Side-chain replacements in a nanobody directed at a DUF779 domain-containing protein

The target was a DUF779 domain-containing protein with the sequence: MPKVQFTKNALELLDRLSVQGSLIIHISDGCCDGTVPNCYLKDEFFSDDNDVVVYEQHEVQVMIPSKTIDRFKDSLTIDVHDRAPSSFSLEVSLDKRFYIV

The starting binder was a nanobody (VHH), numbered sequentially along its chain: DVQLVESGGGLVQPGGSLRLSCAASGFDAWLKSLGWFRQAPGKEREFIGSIPRHANSQFYAVSEKGRFTISRDNSKNTLYLQMNSLRPEDTAVYYCAAEYKQVTYSFHIYWGQGTLVTVSS

The predicted pose of the binder on its target:
Amino acid sequence: MPKVQFTKNALELLDRLSVQGSLIIHISDGCCDGTVPNCYLKDEFFSDDNDVVVYEQHEVQVMIPSKTIDRFKDSLTIDVHDRAPSSFSLEVSLDKRFYIV
Amino acid sequence: DVQLVESGGGLVQPGGSLRLSCAASGFDAWLKSLGWFRQAPGKEREFIGSIPRHANSQFYAVSEKGRFTISRDNSKNTLYLQMNSLRPEDTAVYYCAAEYKQVTYSFHIYWGQGTLVTVSS
């Protein structure tokens, strides 16, 4: 189980987004763009038995599919940058994008 | 299999309005969200807004500043984009998109063919 960490900028963005409700960050196993985080409202997210919760504090849960969890041996740091590429992730509505450092 | 067909694009004057439609079919239980993106000439495709399958909550890019409204009609399986106060910089190909959760990948995006919107005098 990796230790999940957020940069200051990522925490500030999470605070802004969580006004709408509890959040899920799902760490997807990307085929072409690598491993990427995607942020969703918890009430609108479909998890399954393959999704493992590796972080849960306040209004935020981080999930990793069980088949990819071993790729994160010690820690996983989530930061944010100002580029909003093609994504359905919640933060793109604020011209932001979470990424794994 | 998911199919998305956009329509309603065309030439419109600055300050005008336009309503885009997306006929969507082939949905199943794995559909997460539907949304609109656009790609202006020489630019990357950018997010406009989305609506989750099970909720009426809409999420919009900050840059839209309340000019665009996303809605859906479940009886017709149609997603809409109402665009008001159009500007020349809104000229782009507008894409309907669907986000799916797949077994081998966490999420995948299906894209429509796009519909061209030109805002010009």

All structures and changes in binding described here were predicted by computation, and none was measured.

The first step changed E to A at position 99 and F to N at position 107, both in CDR3 of the binder. E99 had hydrogen-bonded to target Y40 and rested against target F88, while F107 had also leaned on Y40. With these replacements, predicted affinity fell steeply, and the starting design remained the template, the best design so far and the basis for the next step. The variant could not be placed reliably on the target. Weakening two contacts with Y40 at once was a plausible cause, although their shares could not be separated.

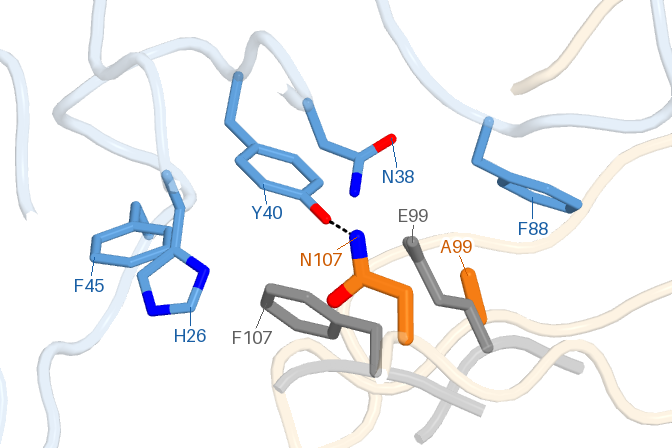
E to A at position 99 and F to N at position 107, with old side chains gray, new ones orange and target residues, including Y40 and F88, blue. These views use one predicted model apiece and draw its polar contacts as dashes; some don't hold up in repeat predictions, and the text doesn't count them.

The second step changed G to A at position 35 in CDR1, where the glycine had only grazed target F88. Against the template, this replacement was predicted to give a poorer binder, and it was dropped. No dependable binding arrangement emerged, but the result suggested that there was little room here even for a methyl group.

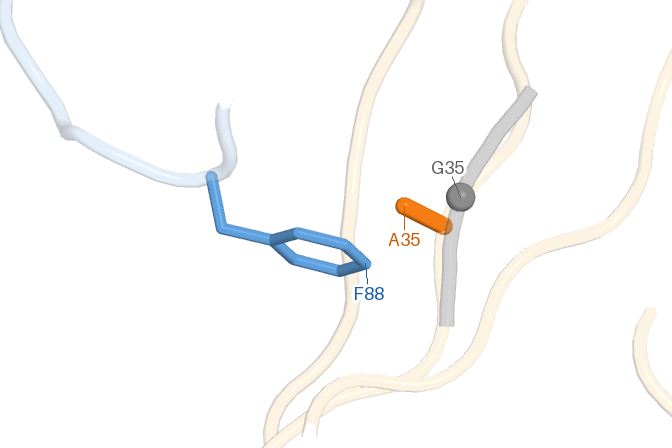
G to A at position 35, beside target F88.

Next came I to F at position 109, a CDR3 residue that had lain against target F88. Modeling suggested that the binder lost affinity, so isoleucine was retained. The geometry of the new complex was uncertain. Since both side chains are hydrophobic, the likely difficulty was the size and rigidity of the ring.

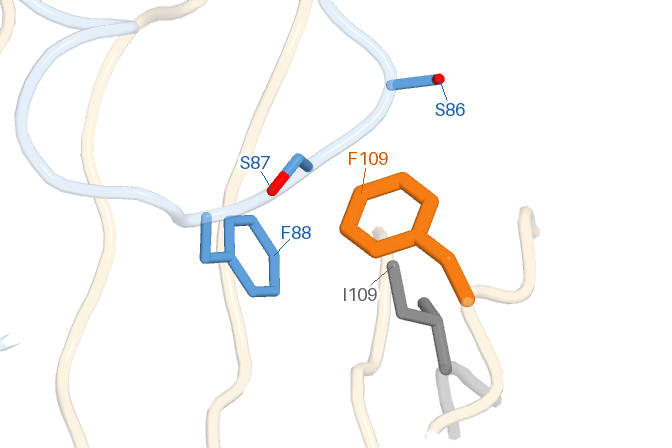
I to F at position 109, with target S86, S87 and F88.

The fourth step combined K to F at position 32 in CDR1 with P to T at position 52 in CDR2. The lysine had contacted target Y40, and the proline target E44. The prediction placed this pair above the template, and the variant became the new template. F32 settled against target F45 and F46, and T52 kept the contact with E44 while adding a hydrogen bond to it. Elsewhere, binder W30 reached target F46, and binder F59 left target E44. Pairing aromatic rings and offering a hydroxyl to a carboxylate could each have helped, but neither replacement was tested alone.

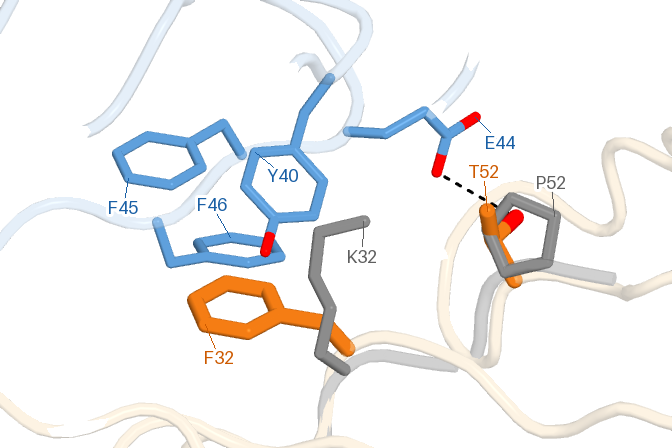
K to F at position 32 and P to T at position 52, with target Y40, E44, F45 and F46.

The fifth step changed G to L at position 35 and A to G at position 98 in CDR3. Both original residues had made only marginal contact with target F88. In predicted binding, the advantage went to the template by a wide margin. The variant had no well-defined position on the target. Leucine probably aggravated the crowding suspected with alanine at position 35, though a more flexible backbone at position 98 may have contributed.

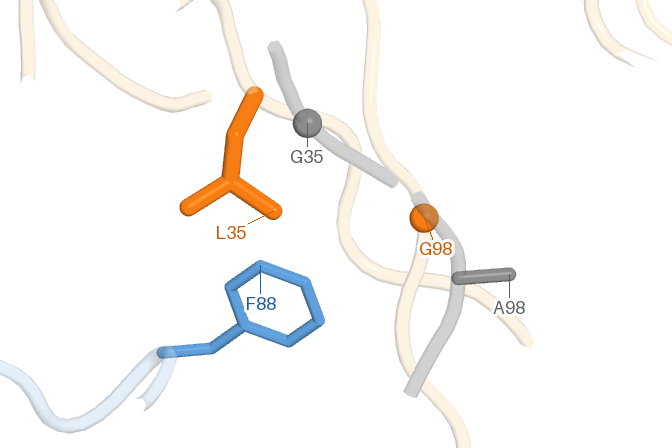
G to L at position 35 and A to G at position 98, near target F88.

Within CDR3, E to A at position 99 was then paired with S to T at position 106. E99 had engaged target Y40 and F88, whereas S106 had merely brushed target D29. In this model, the pair appeared to leave the binder worse at binding, and it was set aside. T106 reached target S28 and D33, and binder K101 met target F45. A99 still touched F88 but offered no hydrogen bond to Y40, while binder F32 lost target F45 and F46, and binder F37 lost target S87. The added contacts apparently did not repay these losses.

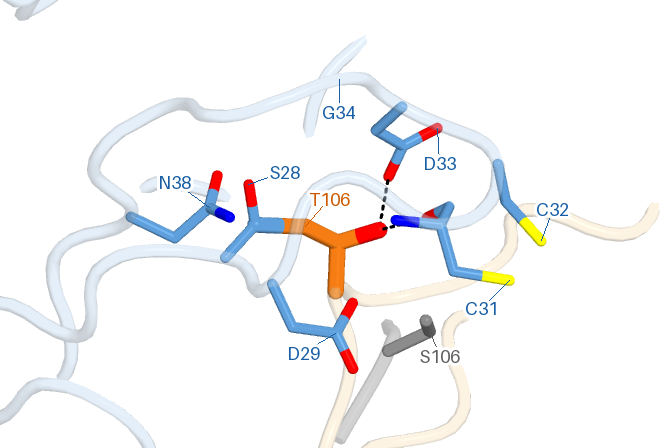
S to T at position 106, with nearby target residues including S28, D29 and D33.

The seventh step changed H to F at position 54 and F to M at position 59, both in CDR2. H54 had lacked a lasting partner, and F59 had rested on target L41 and L90. With these replacements, predicted affinity stayed about where it was, and the template was kept. F54 hardly reached target E44, and M59 lay against target L90 and S93. Binder F32 gained contact with target E44, while binder T52 lost its hydrogen bond there. Methionine may have been an adequate hydrophobic substitute, or opposing effects may have cancelled.

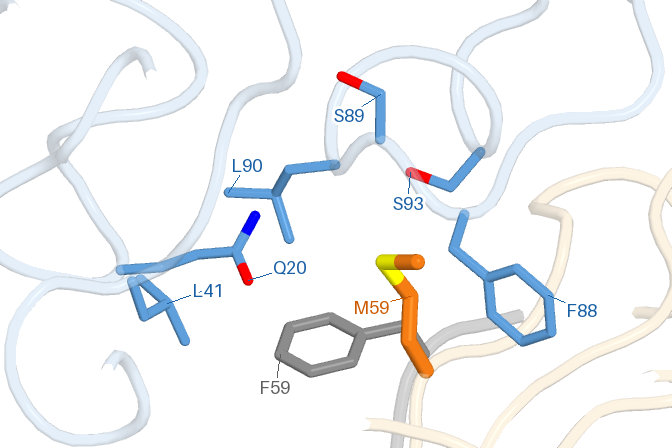
F to M at position 59, with target residues including L41, L90 and S93.

The eighth step joined R to N at position 53 in CDR2 with K to R at position 101 in CDR3. R53 had made no persistent contact, while K101 had formed salt bridges with target D48 and D51. The pair was predicted to give a better binder than the template, and both replacements were carried forward. N53 just touched target E44. R101 kept the salt bridge to D51, gave up that to D48 and hydrogen-bonded to target H26. The broad guanidinium group may have suited this polar patch, although the gain could not be assigned to it alone.

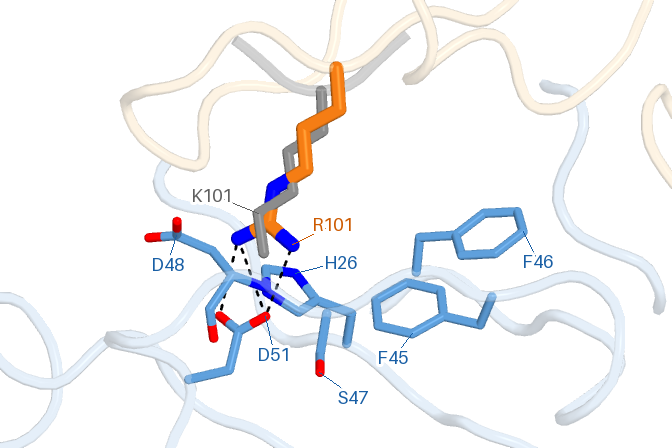
K to R at position 101, with target residues including H26, D48 and D51.

The ninth step changed Y to G at position 105 in CDR3, where the ring had lain against target K67. Modeling suggested that the binder roughly retained its affinity, and the template stood. G105 made only glancing contact with target H26 and D48. That a whole ring could be removed implied that its contact with K67 contributed little.

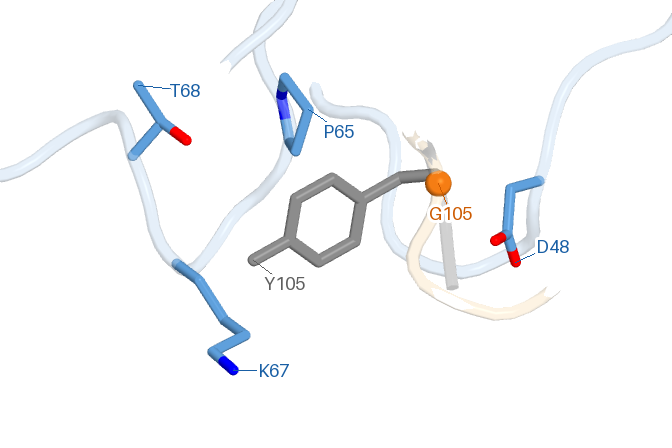
Y to G at position 105, with target D48, P65, K67 and T68.

The tenth step changed G to R at position 35, the glycine at the edge of target F88. The calculation put this variant far below the template, and it was discarded. It yielded no trustworthy complex. A long, charged side chain was presumably hard to accommodate in a tight space beside an aromatic ring.

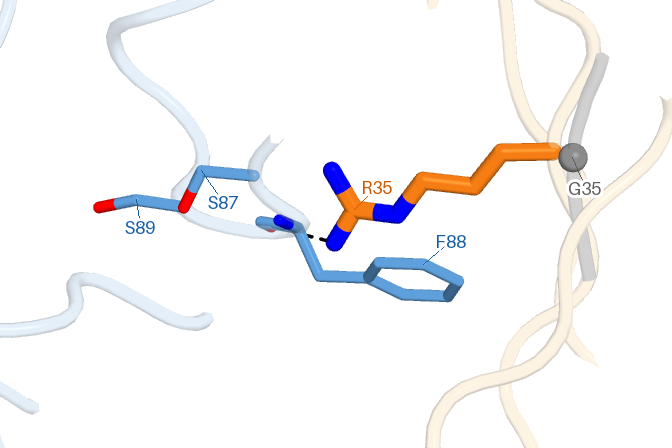
G to R at position 35, with target S87, F88 and S89.

There followed S to T at position 50 in CDR2, together with E to D at position 99. Both original residues had contacted target F88, and E99 had also touched and hydrogen-bonded to target Y40. The comparison of predicted binding strongly favored the template. Both new residues still met F88, but D99 no longer engaged Y40. Binder R101 moved against Y40 and lost its bonds to target H26 and D51, and binder F32 lost target F45. Aspartate, one methylene shorter, probably kept the charge without the necessary reach, though the added methyl of T50 could also have mattered.

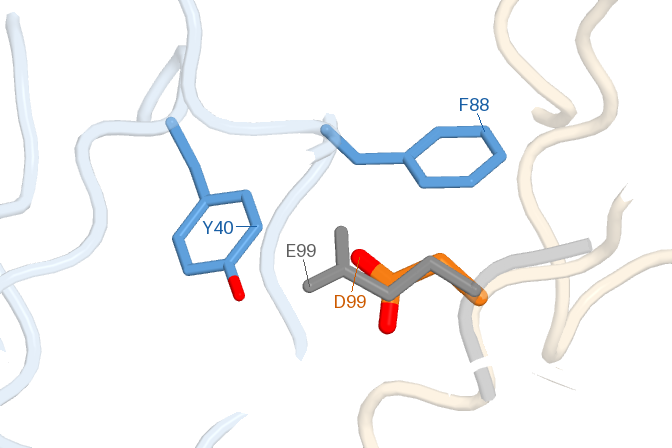
E to D at position 99, with target Y40 and F88.

The twelfth step changed only E to P at position 99, again replacing the partner of target Y40 and F88. In this model, the binder appeared far worse at binding, and glutamate was kept. P99 touched F88 but not Y40, and binder S33 parted from F88. Loss of the hydrogen bond was a likely cause, as with alanine and aspartate, and proline may also have strained the backbone.

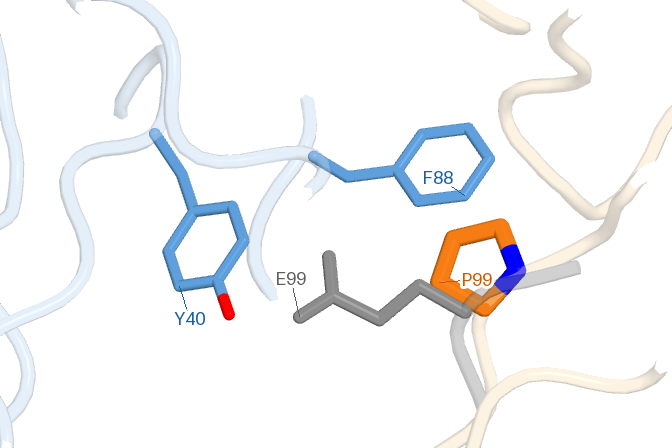
E to P at position 99, with target Y40 and F88.

The next step combined L to Y at position 34 in CDR1 with R to P at position 101. L34 had skimmed target F88, and R101 had bonded to target H26 and D51. With this pair, predicted affinity fell, leaving the template in place. Y34 remained marginal to F88, while P101 lost both bonds and only brushed target F46. Binder Q102 picked up F46, but binder F32, S33 and Y105 lost target F45, F88 and K67, respectively. Removal of the arginine seemed the likelier cause, though it was not isolated.

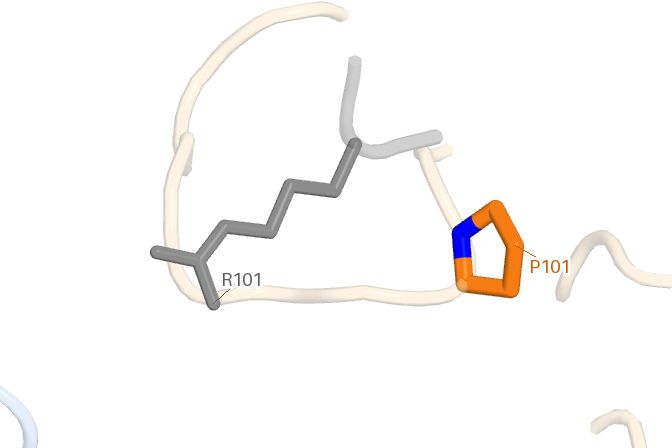
R to P at position 101, with the old binder laid onto the new pose and no target residue near enough to draw.

The fourteenth step changed H to I at position 54, which in the current template formed a backbone hydrogen bond with target E44. This single replacement was predicted to make a better binder, and the variant became the template. I54 preserved the bond and also packed against E44. New backbone hydrogen bonds linked binder N53 to target E44 and binder framework residue R45 to target S86, although binder R101 lost its bond to target H26. The branched side chain may have seated CDR2 more closely around E44 than the histidine or phenylalanine rings had.

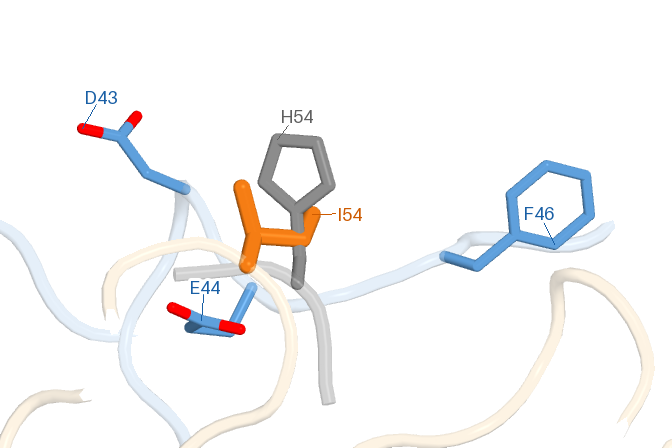
H to I at position 54, with target D43, E44 and F46.

The fifteenth step changed S to G at position 50 and A to G at position 97 in CDR3. Both small side chains had lain against target F88. The prediction placed the variant far below the template, and it was not adopted. G50 made no lasting contact, G97 scarcely reached F88, and the binder shifted, taking its F32 away from target Y40, F45 and F46. The two side chains together had probably helped to hold F88 in place.

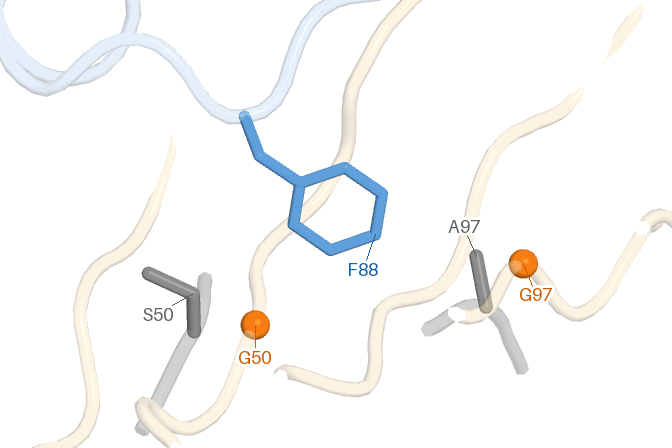
S to G at position 50 and A to G at position 97, with target F88.

Then came F to S at position 59, with A to L at position 98. F59 had contacted target Q20, L41 and L90, while A98 had only grazed target F88. In computed binding, the template held a large advantage. S59 merely brushed target S93, and L98 remained peripheral to F88. Binder S57 gained a hydrogen bond to target E44, but binder N53 and I54 lost their hold on that residue. Serine was probably too small and polar to cover the leucine patch that methionine had partly covered, although bulk at position 98 could have added to the damage.

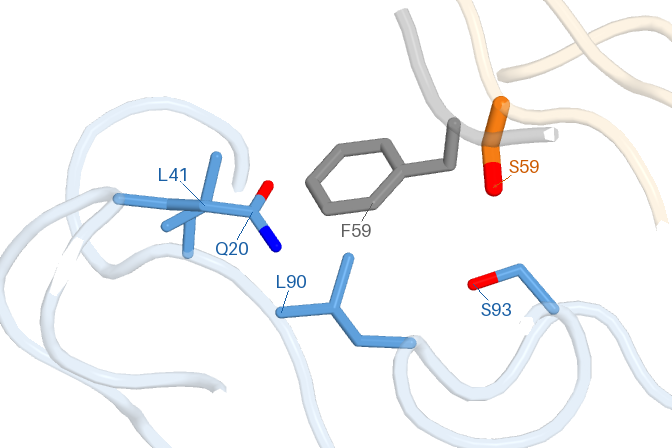
F to S at position 59, with target Q20, L41, L90 and S93.

The seventeenth step changed W to G at position 30 in CDR1 and Y to G at position 105. W30 had rested on target F46, and Y105 had no consistent partner in this template. In this model, the pair appeared to weaken binding, and it was not kept. G30 lost F46, and G105 hardly touched target D48. Binder S57 and R101 gained hydrogen bonds to target E44 and H26, respectively, but the backbone bonds of binder R45, N53 and I54 disappeared. Because glycine at position 105 had been tolerated in an earlier template, loss of the tryptophan was the more probable cause.

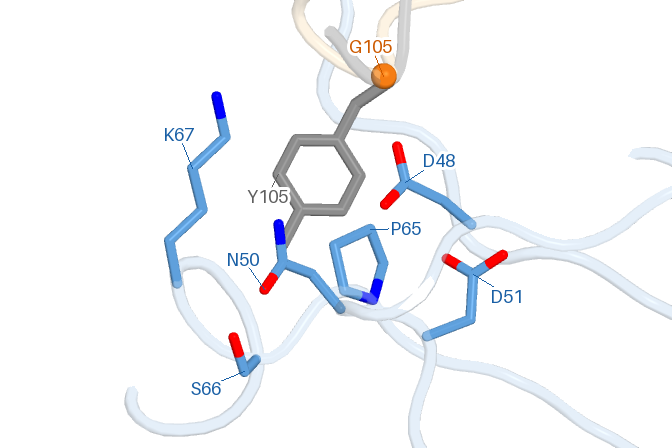
Y to G at position 105, with target residues including D48, D51 and K67.

The best design overall came from the fourteenth step and was predicted to bind far better than the starting nanobody, with a confidently modeled interface. It carried F32, T52, N53, I54 and R101, giving the sequence: DVQLVESGGGLVQPGGSLRLSCAASGFDAWLFSLGWFRQAPGKEREFIGSITNIANSQFYAVSEKGRFTISRDNSKNTLYLQMNSLRPEDTAVYYCAAEYRQVTYSFHIYWGQGTLVTVSS

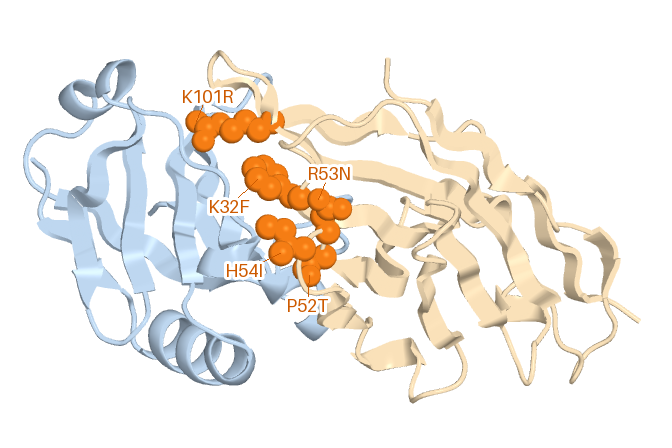
The final complex, with the target pale blue, the binder pale orange and the side chains that differ from the start as orange spheres.

Taken together, the predictions favored a close fit around target F88, supplied by binder S33, F37, S50, A97 and I109, with glycine at position 35. On the target's aromatic surface of Y40, F45 and F46, they favored rings at binder positions 30, 32 and 107, and a glutamate at position 99 long enough to hydrogen-bond to Y40. Target E44 was best met by a hydroxyl at binder position 52, backbone hydrogen bonds from positions 53 to 55 and isoleucine at position 54. A large hydrophobic residue at binder position 59 suited target L41 and L90, and arginine at position 101 suited target D51. Binder framework residues F47, V62 and W111 also contacted the target but were never varied.

The predictions disfavored enlarging binder positions 35 or 109, stripping the side chains from positions 50 and 97 together, and replacing E99 with alanine, aspartate or proline. Designs that gave up the bulk at positions 30 or 59, or the positive charge at position 101, were also expected to bind less well. The preferences at positions 35, 54, 99 and 109 rested on single replacements, whereas the others were inferred from pairs and were less certain.